# Substitutions in a minibinder against a DUF2442 domain-containing protein

The target is a DUF2442 domain-containing protein from Gammaproteobacteria.

Target sequence: MIKIIRIEPLEGKLLRLYFSDASHGDYDLQPLIARHTELVQPLTDDNYFKRCYLELGALCWPNGLELSPANIHRKLAERQLLRYEEKVA

Starting binder sequence: GPLSFKELITIDPEDDDIIFKRPKGNLAMRIKVRAFGSALGEYSPEQLIRMSDEELRELMARVLEEVRSNPAALRAAERLSEEFIEEIRRLR

Co-folded model of the target and the binder:
Amino acid sequence: MIKIIRIEPLEGKLLRLYFSDASHGDYDLQPLIARHTELVQPLTDDNYFKRCYLELGALCWPNGLELSPANIHRKLAERQLLRYEEKVA
Amino acid sequence: GPLSFKELITIDPEDDDIIFKRPKGNLAMRIKVRAFGSALGEYSPEQLIRMSDEELRELMARVLEEVRSNPAALRAAERLSEEFIEEIRRLR
Repeated sequence: MIKIIRIEPLEGKLLRLYFSDASHGDYDLQPLIARHTELVQPLTDDNYFKRCYLELGALCWPNGLELSPANIHRKLAERQLLRYEEKVA
Repeated sequence: GPLSFKELITIDPEDDDIIFKRPKGNLAMRIKVRAFGSALGEYSPEQLIRMSDEELRELMARVLEEVRSNPAALRAAERLSEEFIEEIRRLR
């Protein structure tokens, strides 16, 4: 079961996410934030955005917003944004 | 009372997203939200909408299997599984 094992904030609303299958990808949260729903609105503040954390391998924010690691991994893979840095042949 | 599916999970085919809200302080709720996240996250909202009722039930069986060792999470997941199927039918 795919999990996020590390978060690395980048510029803007971009997060580098490292996954349990030894892949990583840069996930842009700006499209989600642009929807302006109550749950995502606080992410417009950069200081709050950087307070993301991992719980049971999922990407979380303090207000209860949770994003599925499988969903993010699927979206990154479909967009050809996953990289496998230490793949052994 | 217990939270409904729509209070915990948003399926958004317009934005190709499935978003979860975790209630604080309830281990069973956190376990079941994670199980739904794992199963549903493998698919886009559009793919979920196209599933047959049999396929949806098979997907929910995976969720129930993941939480079956926690009786409170299992009971909540059983209720939410029925609500999930109804939400998919609504989105069709």

All structures and binding outcomes here are computed predictions, not experimental measurements.

## 1. D15H

D15H replaces a binder loop aspartate that lies against target Arg35 and forms a salt bridge with it. Engineered into the starting design, our first baseline, the substitution is predicted to loosen binding greatly. The binder can no longer be placed reliably, which suggests that this version of it depends on the charge pair. Asp15 stays.

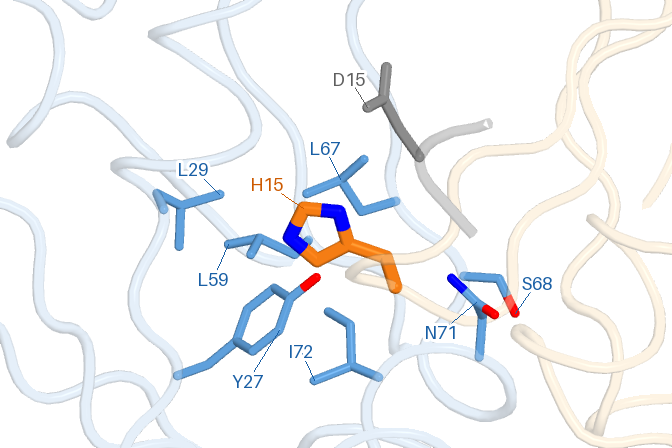
D15H laid onto the earlier pose, with the old side chain gray, the new one orange and target residues, including Tyr27, Leu67 and Asn71, blue. The close-ups each come from a single predicted structure, whose polar contacts are dashed; some don't hold up in repeat predictions, and the text doesn't count them.

## 2. G41F

G41F puts an aromatic ring on the binder's first helix, where Gly41 hydrogen-bonds to target Asn71, backbone to backbone. The predicted outcome against the baseline is a large loss. No dependable pose emerges, probably because so close an approach leaves no room for a ring.

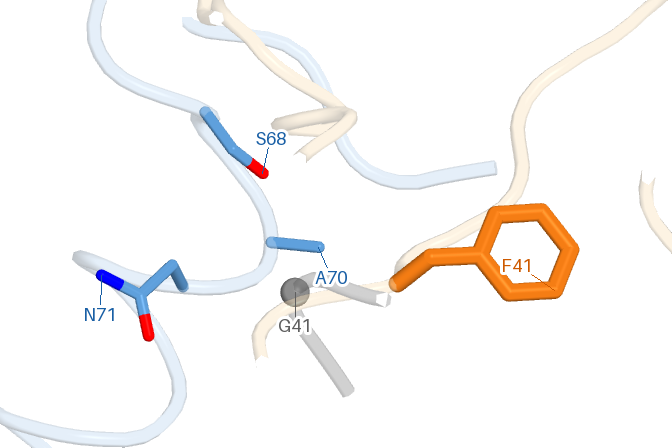
G41F laid onto the earlier pose, near target Ser68, Ala70 and Asn71.

## 3. D17V and E66H

D17V removes the binder's salt bridges from Asp17 to target Arg35 and Lys75, while E66H changes a third-helix residue that only grazes target Met1. The pair is likely a major setback. The binding geometry becomes uncertain. I suspect the lost salt bridges, but this variant cannot separate the two substitutions.

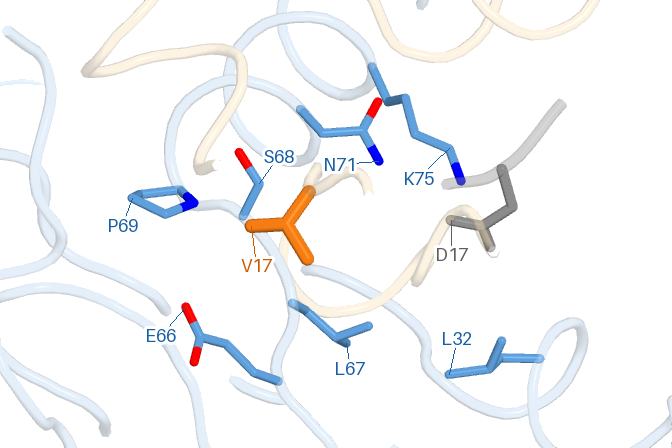
D17V laid onto the earlier pose, with target residues including Leu32, Asn71 and Lys75.

## 4. S44D

S44D adds a negative charge to a binder loop where serine just reaches target Arg74. Built into the baseline, it weakens predicted binding. An acid near arginine sounds attractive, but the complex is too poorly defined for its contacts to explain the result.

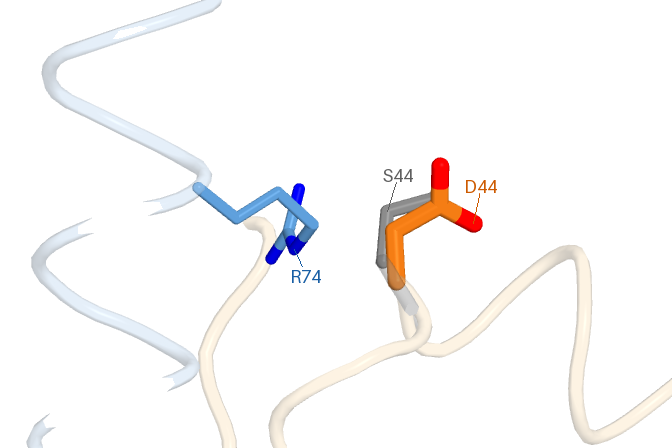
S44D beside target Arg74.

## 5. R34H

R34H replaces an arginine on the binder's first helix. On the target, that arginine hydrogen-bonds to the backbone of Glu55 and Leu56, rests on Leu56 and Ala58, and pairs with Glu66. Compared with the baseline, the computed outcome is a gain, and His34 is carried forward.

Histidine keeps only the Leu56 packing, while binder Ser44 settles against target Arg74. The contacts alone do not explain the gain. Perhaps the shorter side chain is easier to accommodate and costs less to immobilize.

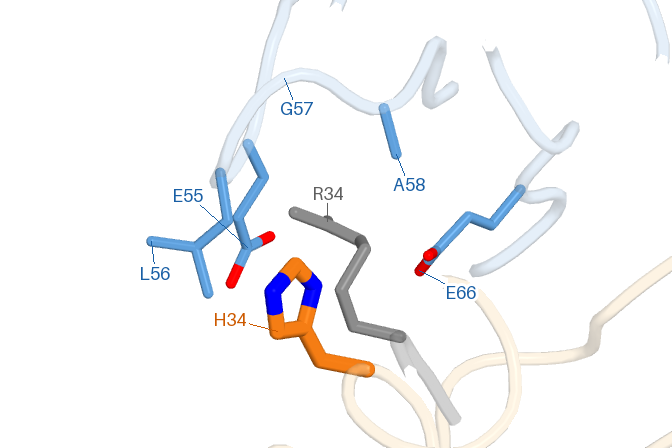
R34H with target Glu55, Leu56, Gly57, Ala58 and Glu66.

## 6. K21I

K21I alters the binder's second strand, where lysine leans on target Leu39 and hydrogen-bonds to the backbone of target Asn63. It is likely a setback. Isoleucine retains the Leu39 contact, but the hydrogen bond goes, as does the packing of binder Ser44 against target Arg74. It seems to give up a polar interaction without adding anything in return.

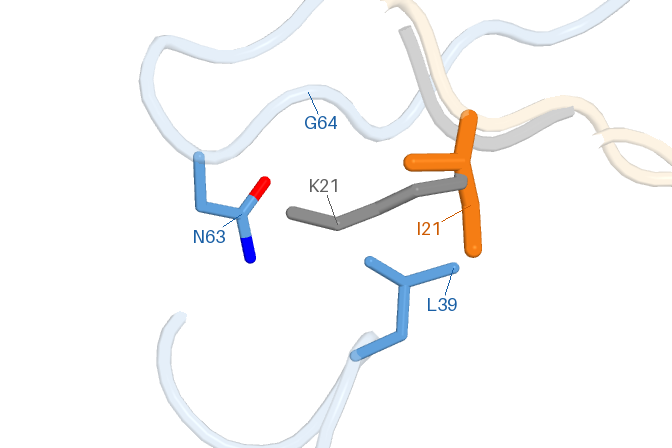
K21I with target Leu39, Asn63 and Gly64.

## 7. I18L

I18L moves a side-chain branch on the same binder strand, where Ile18 brushes target Leu67 and Asn71. Introduced into the baseline, it loosens modelled binding. Leucine packs against Asn71, and binder His34 gains a hydrogen bond to the target's Leu56 backbone. However, binder Ile19 and Ser44 lose their packing with target Leu67 and Arg74, respectively, which may outweigh those additions.

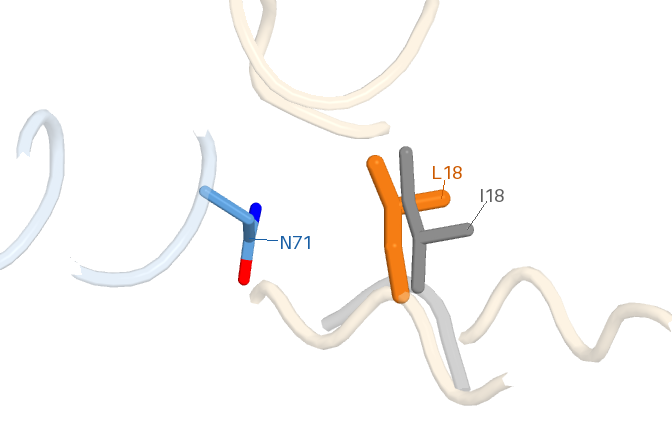
I18L beside target Asn71.

## 8. D15H

D15H returns, now with His34 in the binder, and again removes the aspartate paired with target Arg35. Relative to the baseline, the predicted result is a gain, and His15 is kept.

Histidine lies against Arg35 without a salt bridge, and binder Ser44 eases off target Arg74. Rings can pack well against arginine, but that does not explain the reversal from variant 1. Only position 34 differs between the two, so the effect appears to depend on it.

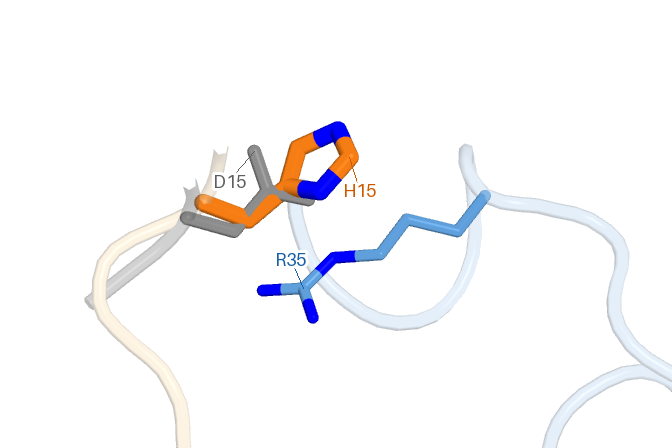
D15H beside target Arg35.

## 9. S44E

S44E places a longer acid at binder Ser44, which now only skims target Arg74. This is likely a step backward. Glutamate forms a salt bridge with Arg74 but also comes close to target Glu78. Repulsion there could explain why both acids fare worse than serine.

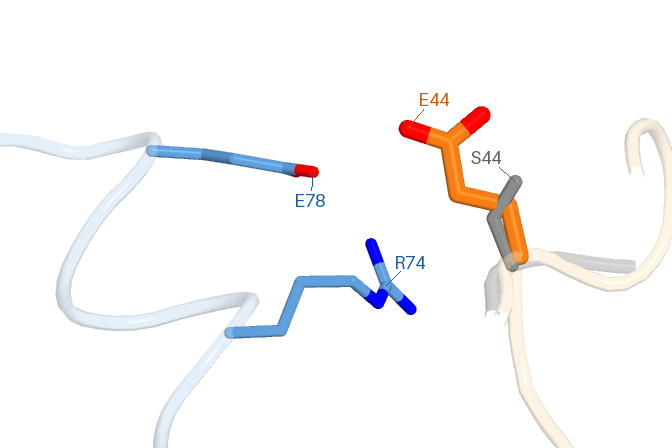
S44E with target Arg74 and Glu78.

## 10. E66D

E66D shortens the binder's Glu66, which is in marginal contact with target Met1. Added to the baseline, it is expected to preserve binding, and it is not adopted. Aspartate makes no lasting target contact, while binder Arg22 gains packing against target Glu55. The touch on Met1 probably contributes little.

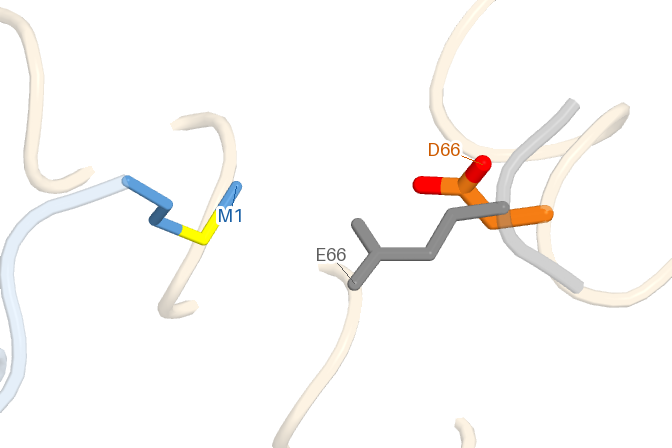
Binder substitution E66D near target Met1.

## 11. F20L

F20L trims a second-strand binder residue that both packs against target Glu66 and pairs with its backbone. With the baseline as reference, the computed outcome is a gain, so Leu20 is retained. Both interactions persist, leaving no obvious explanation in the contacts. The smaller side chain may simply fit more comfortably beside the paired strands.

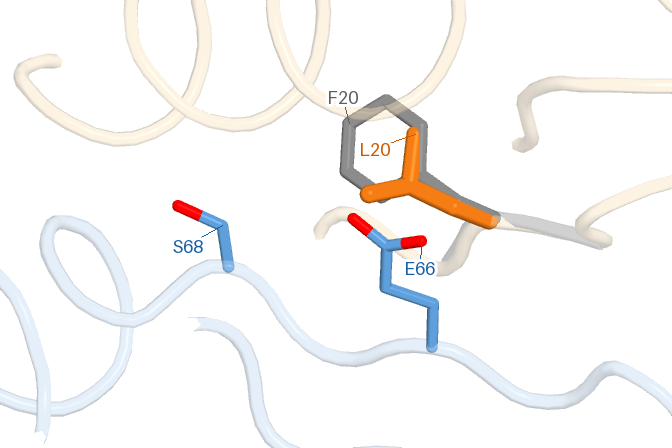
F20L with target Glu66 and Ser68.

## 12. A39V

A39V enlarges a residue on the binder's first helix that has no persistent contact with the target. It is likely an improvement and joins the baseline. Valine does not engage the target either, but binder His34 now hydrogen-bonds to target Glu66, and the binder's own Glu66 rests on target Met1. I infer an indirect effect, perhaps a small adjustment in how the helices sit.

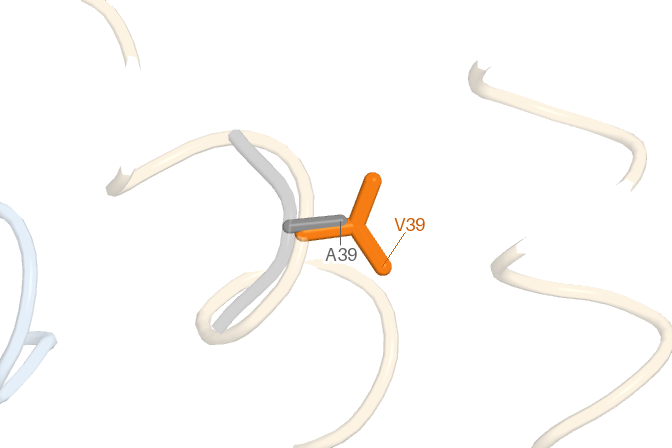
A39V, with no target residue close enough to draw.

## 13. I18L

I18L is tried on the updated baseline, where binder Ile18 lightly touches target Asn71. Here it leaves predicted binding about the same, and Ile18 stays. Leucine makes only glancing contact with target Leu67, Ser68 and Asn71. Unlike in variant 7, no packing is lost elsewhere, which may be why it is tolerated.

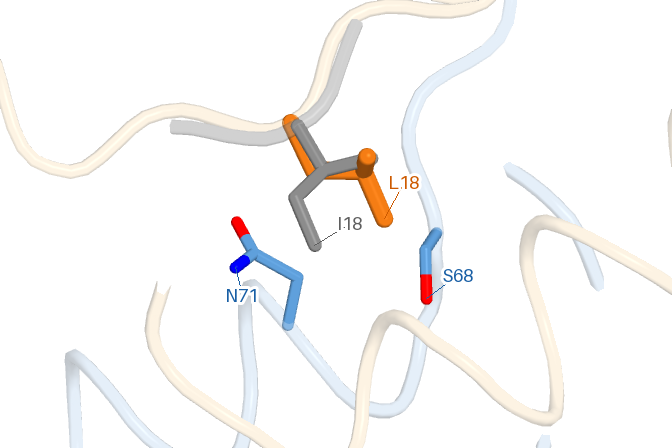
I18L with target Ser68 and Asn71.

## 14. I19E

I19E introduces a charge where the binder's second strand presses against target Leu32. Set against the baseline, the predicted outcome is a heavy loss. The binder finds no convincing pose. A carboxylate would probably have to shed water to sit against leucine, with too little compensation.

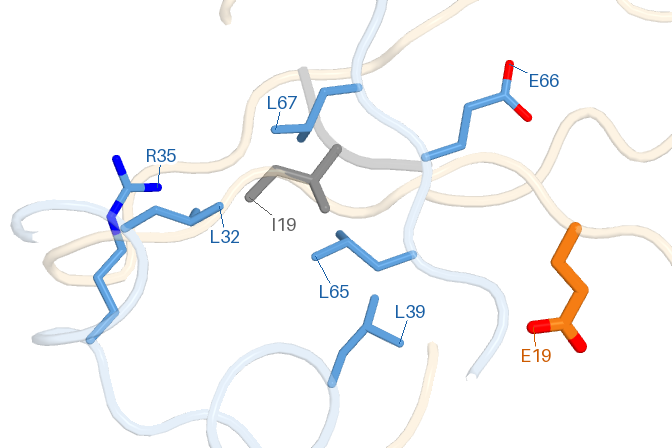
I19E laid onto the earlier pose, with target residues including Leu32, Arg35, Leu39 and Leu67.

## 15. I18L and H34R

This variant combines I18L, at the binder's faint contact with target Asn71, and H34R, where histidine lies on target Leu56 and hydrogen-bonds to its backbone and to target Glu66. Together they are likely a severe setback.

Leu18 stays peripheral, while Arg34 recovers its backbone hydrogen bonds and salt bridge and packs across target Glu55, Leu56, Ala58 and Glu66. The backbone of binder Gly41 also bonds to target Arg74. Since I18L alone is neutral on this baseline, arginine is the probable cause, in agreement with variant 5. Its richer contacts do not account for the loss.

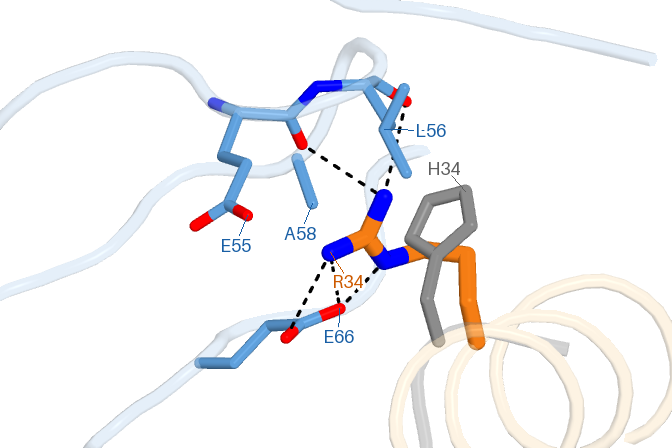
H34R with target Glu55, Leu56, Ala58 and Glu66.

## 16. H15R

H15R puts a positive charge where binder His15 rests on target Arg35. Engineered into the baseline, it maintains predicted binding, and His15 remains. The new arginine still lies against Arg35, so packing may offset the repulsion between like charges. At this stage the position does not appear to need an acid.

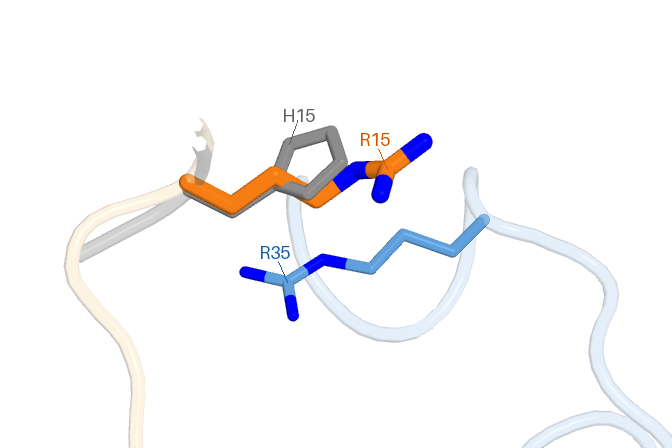
H15R beside target Arg35.

## 17. P45V

P45V replaces the proline at the start of the binder's second helix, at the fringe of target Arg74. It is likely a large setback. No reliable pose remains, and so slight a contact hardly explains that. Proline may instead fix the local backbone and position the preceding loop.

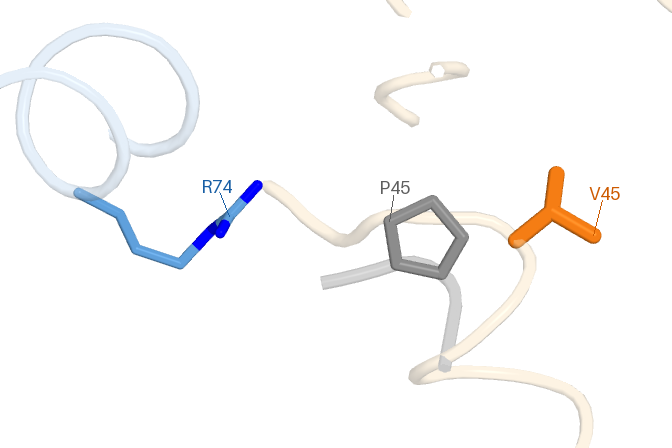
P45V laid onto the earlier pose, near target Arg74.

## 18. K21F and K32A

K21F changes the binder lysine lying against target Leu39, and K32A shortens a first-helix lysine with no stable target contact. The predicted outcome relative to the baseline is a gain, and both are kept.

Phe21 covers target Leu39 and Gly64, binder Ile19 regains its packing with target Leu67, and Ala32 stays out of the interface. The ring may fill space that isoleucine at position 21 cannot, although neither substitution is tested alone.

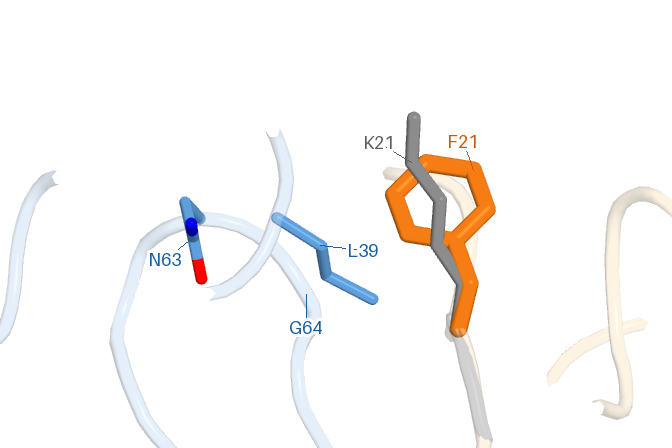
K21F with target Leu39, Asn63 and Gly64.

## What this target wants from a binder

The best design carries D15H, F20L, K21F, K32A, R34H and A39V. It has a confidently modelled interface and is predicted to bind far better than the start.

Final binder sequence: GPLSFKELITIDPEHDDIILFRPKGNLAMRIAVHAFGSVLGEYSPEQLIRMSDEELRELMARVLEEVRSNPAALRAAERLSEEFIEEIRRLR

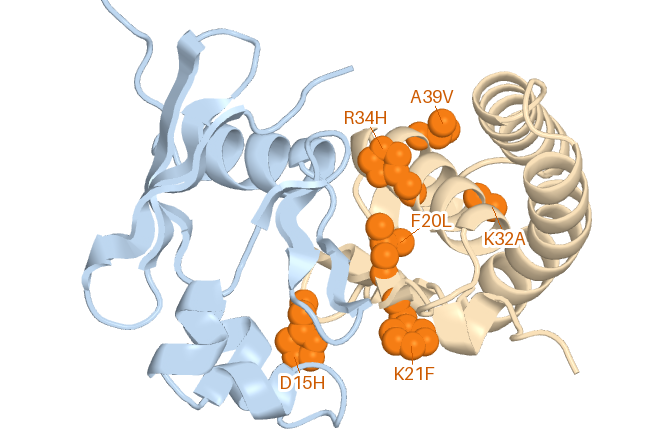
The whole final complex, with the target pale blue, the binder pale orange and side chains that differ from the start as orange spheres.

The predictions favor a binder strand that pairs with the target's backbone, joining Leu20 to target Glu66 and Arg22 to target Gly64. Leucine is preferred to phenylalanine at binder position 20. Alongside it, hydrophobic Ile19 covers target Leu32 and Leu67, and Phe21, favored in combination with Ala32, covers target Leu39.

Complementary charges flank this strip. Binder Asp12, Asp16 and Asp17 meet the basic patch of target Arg35, Arg74 and Lys75, while binder Arg22 and Arg30 meet the acidic patch of target Glu55 and Glu66. Binder position 15 accepts histidine or arginine against target Arg35 in the later designs, which carry His34.

On the binder's first helix, the predictions favor histidine at 34 against target Leu56, valine at 39 away from the interface, and glycine at 41 for a close approach to target Asn71. They disfavor a binder with bulk at 41, an acid at 19 or 44, valine in place of Pro45, or arginine at 34, however attractive that arginine's contacts look.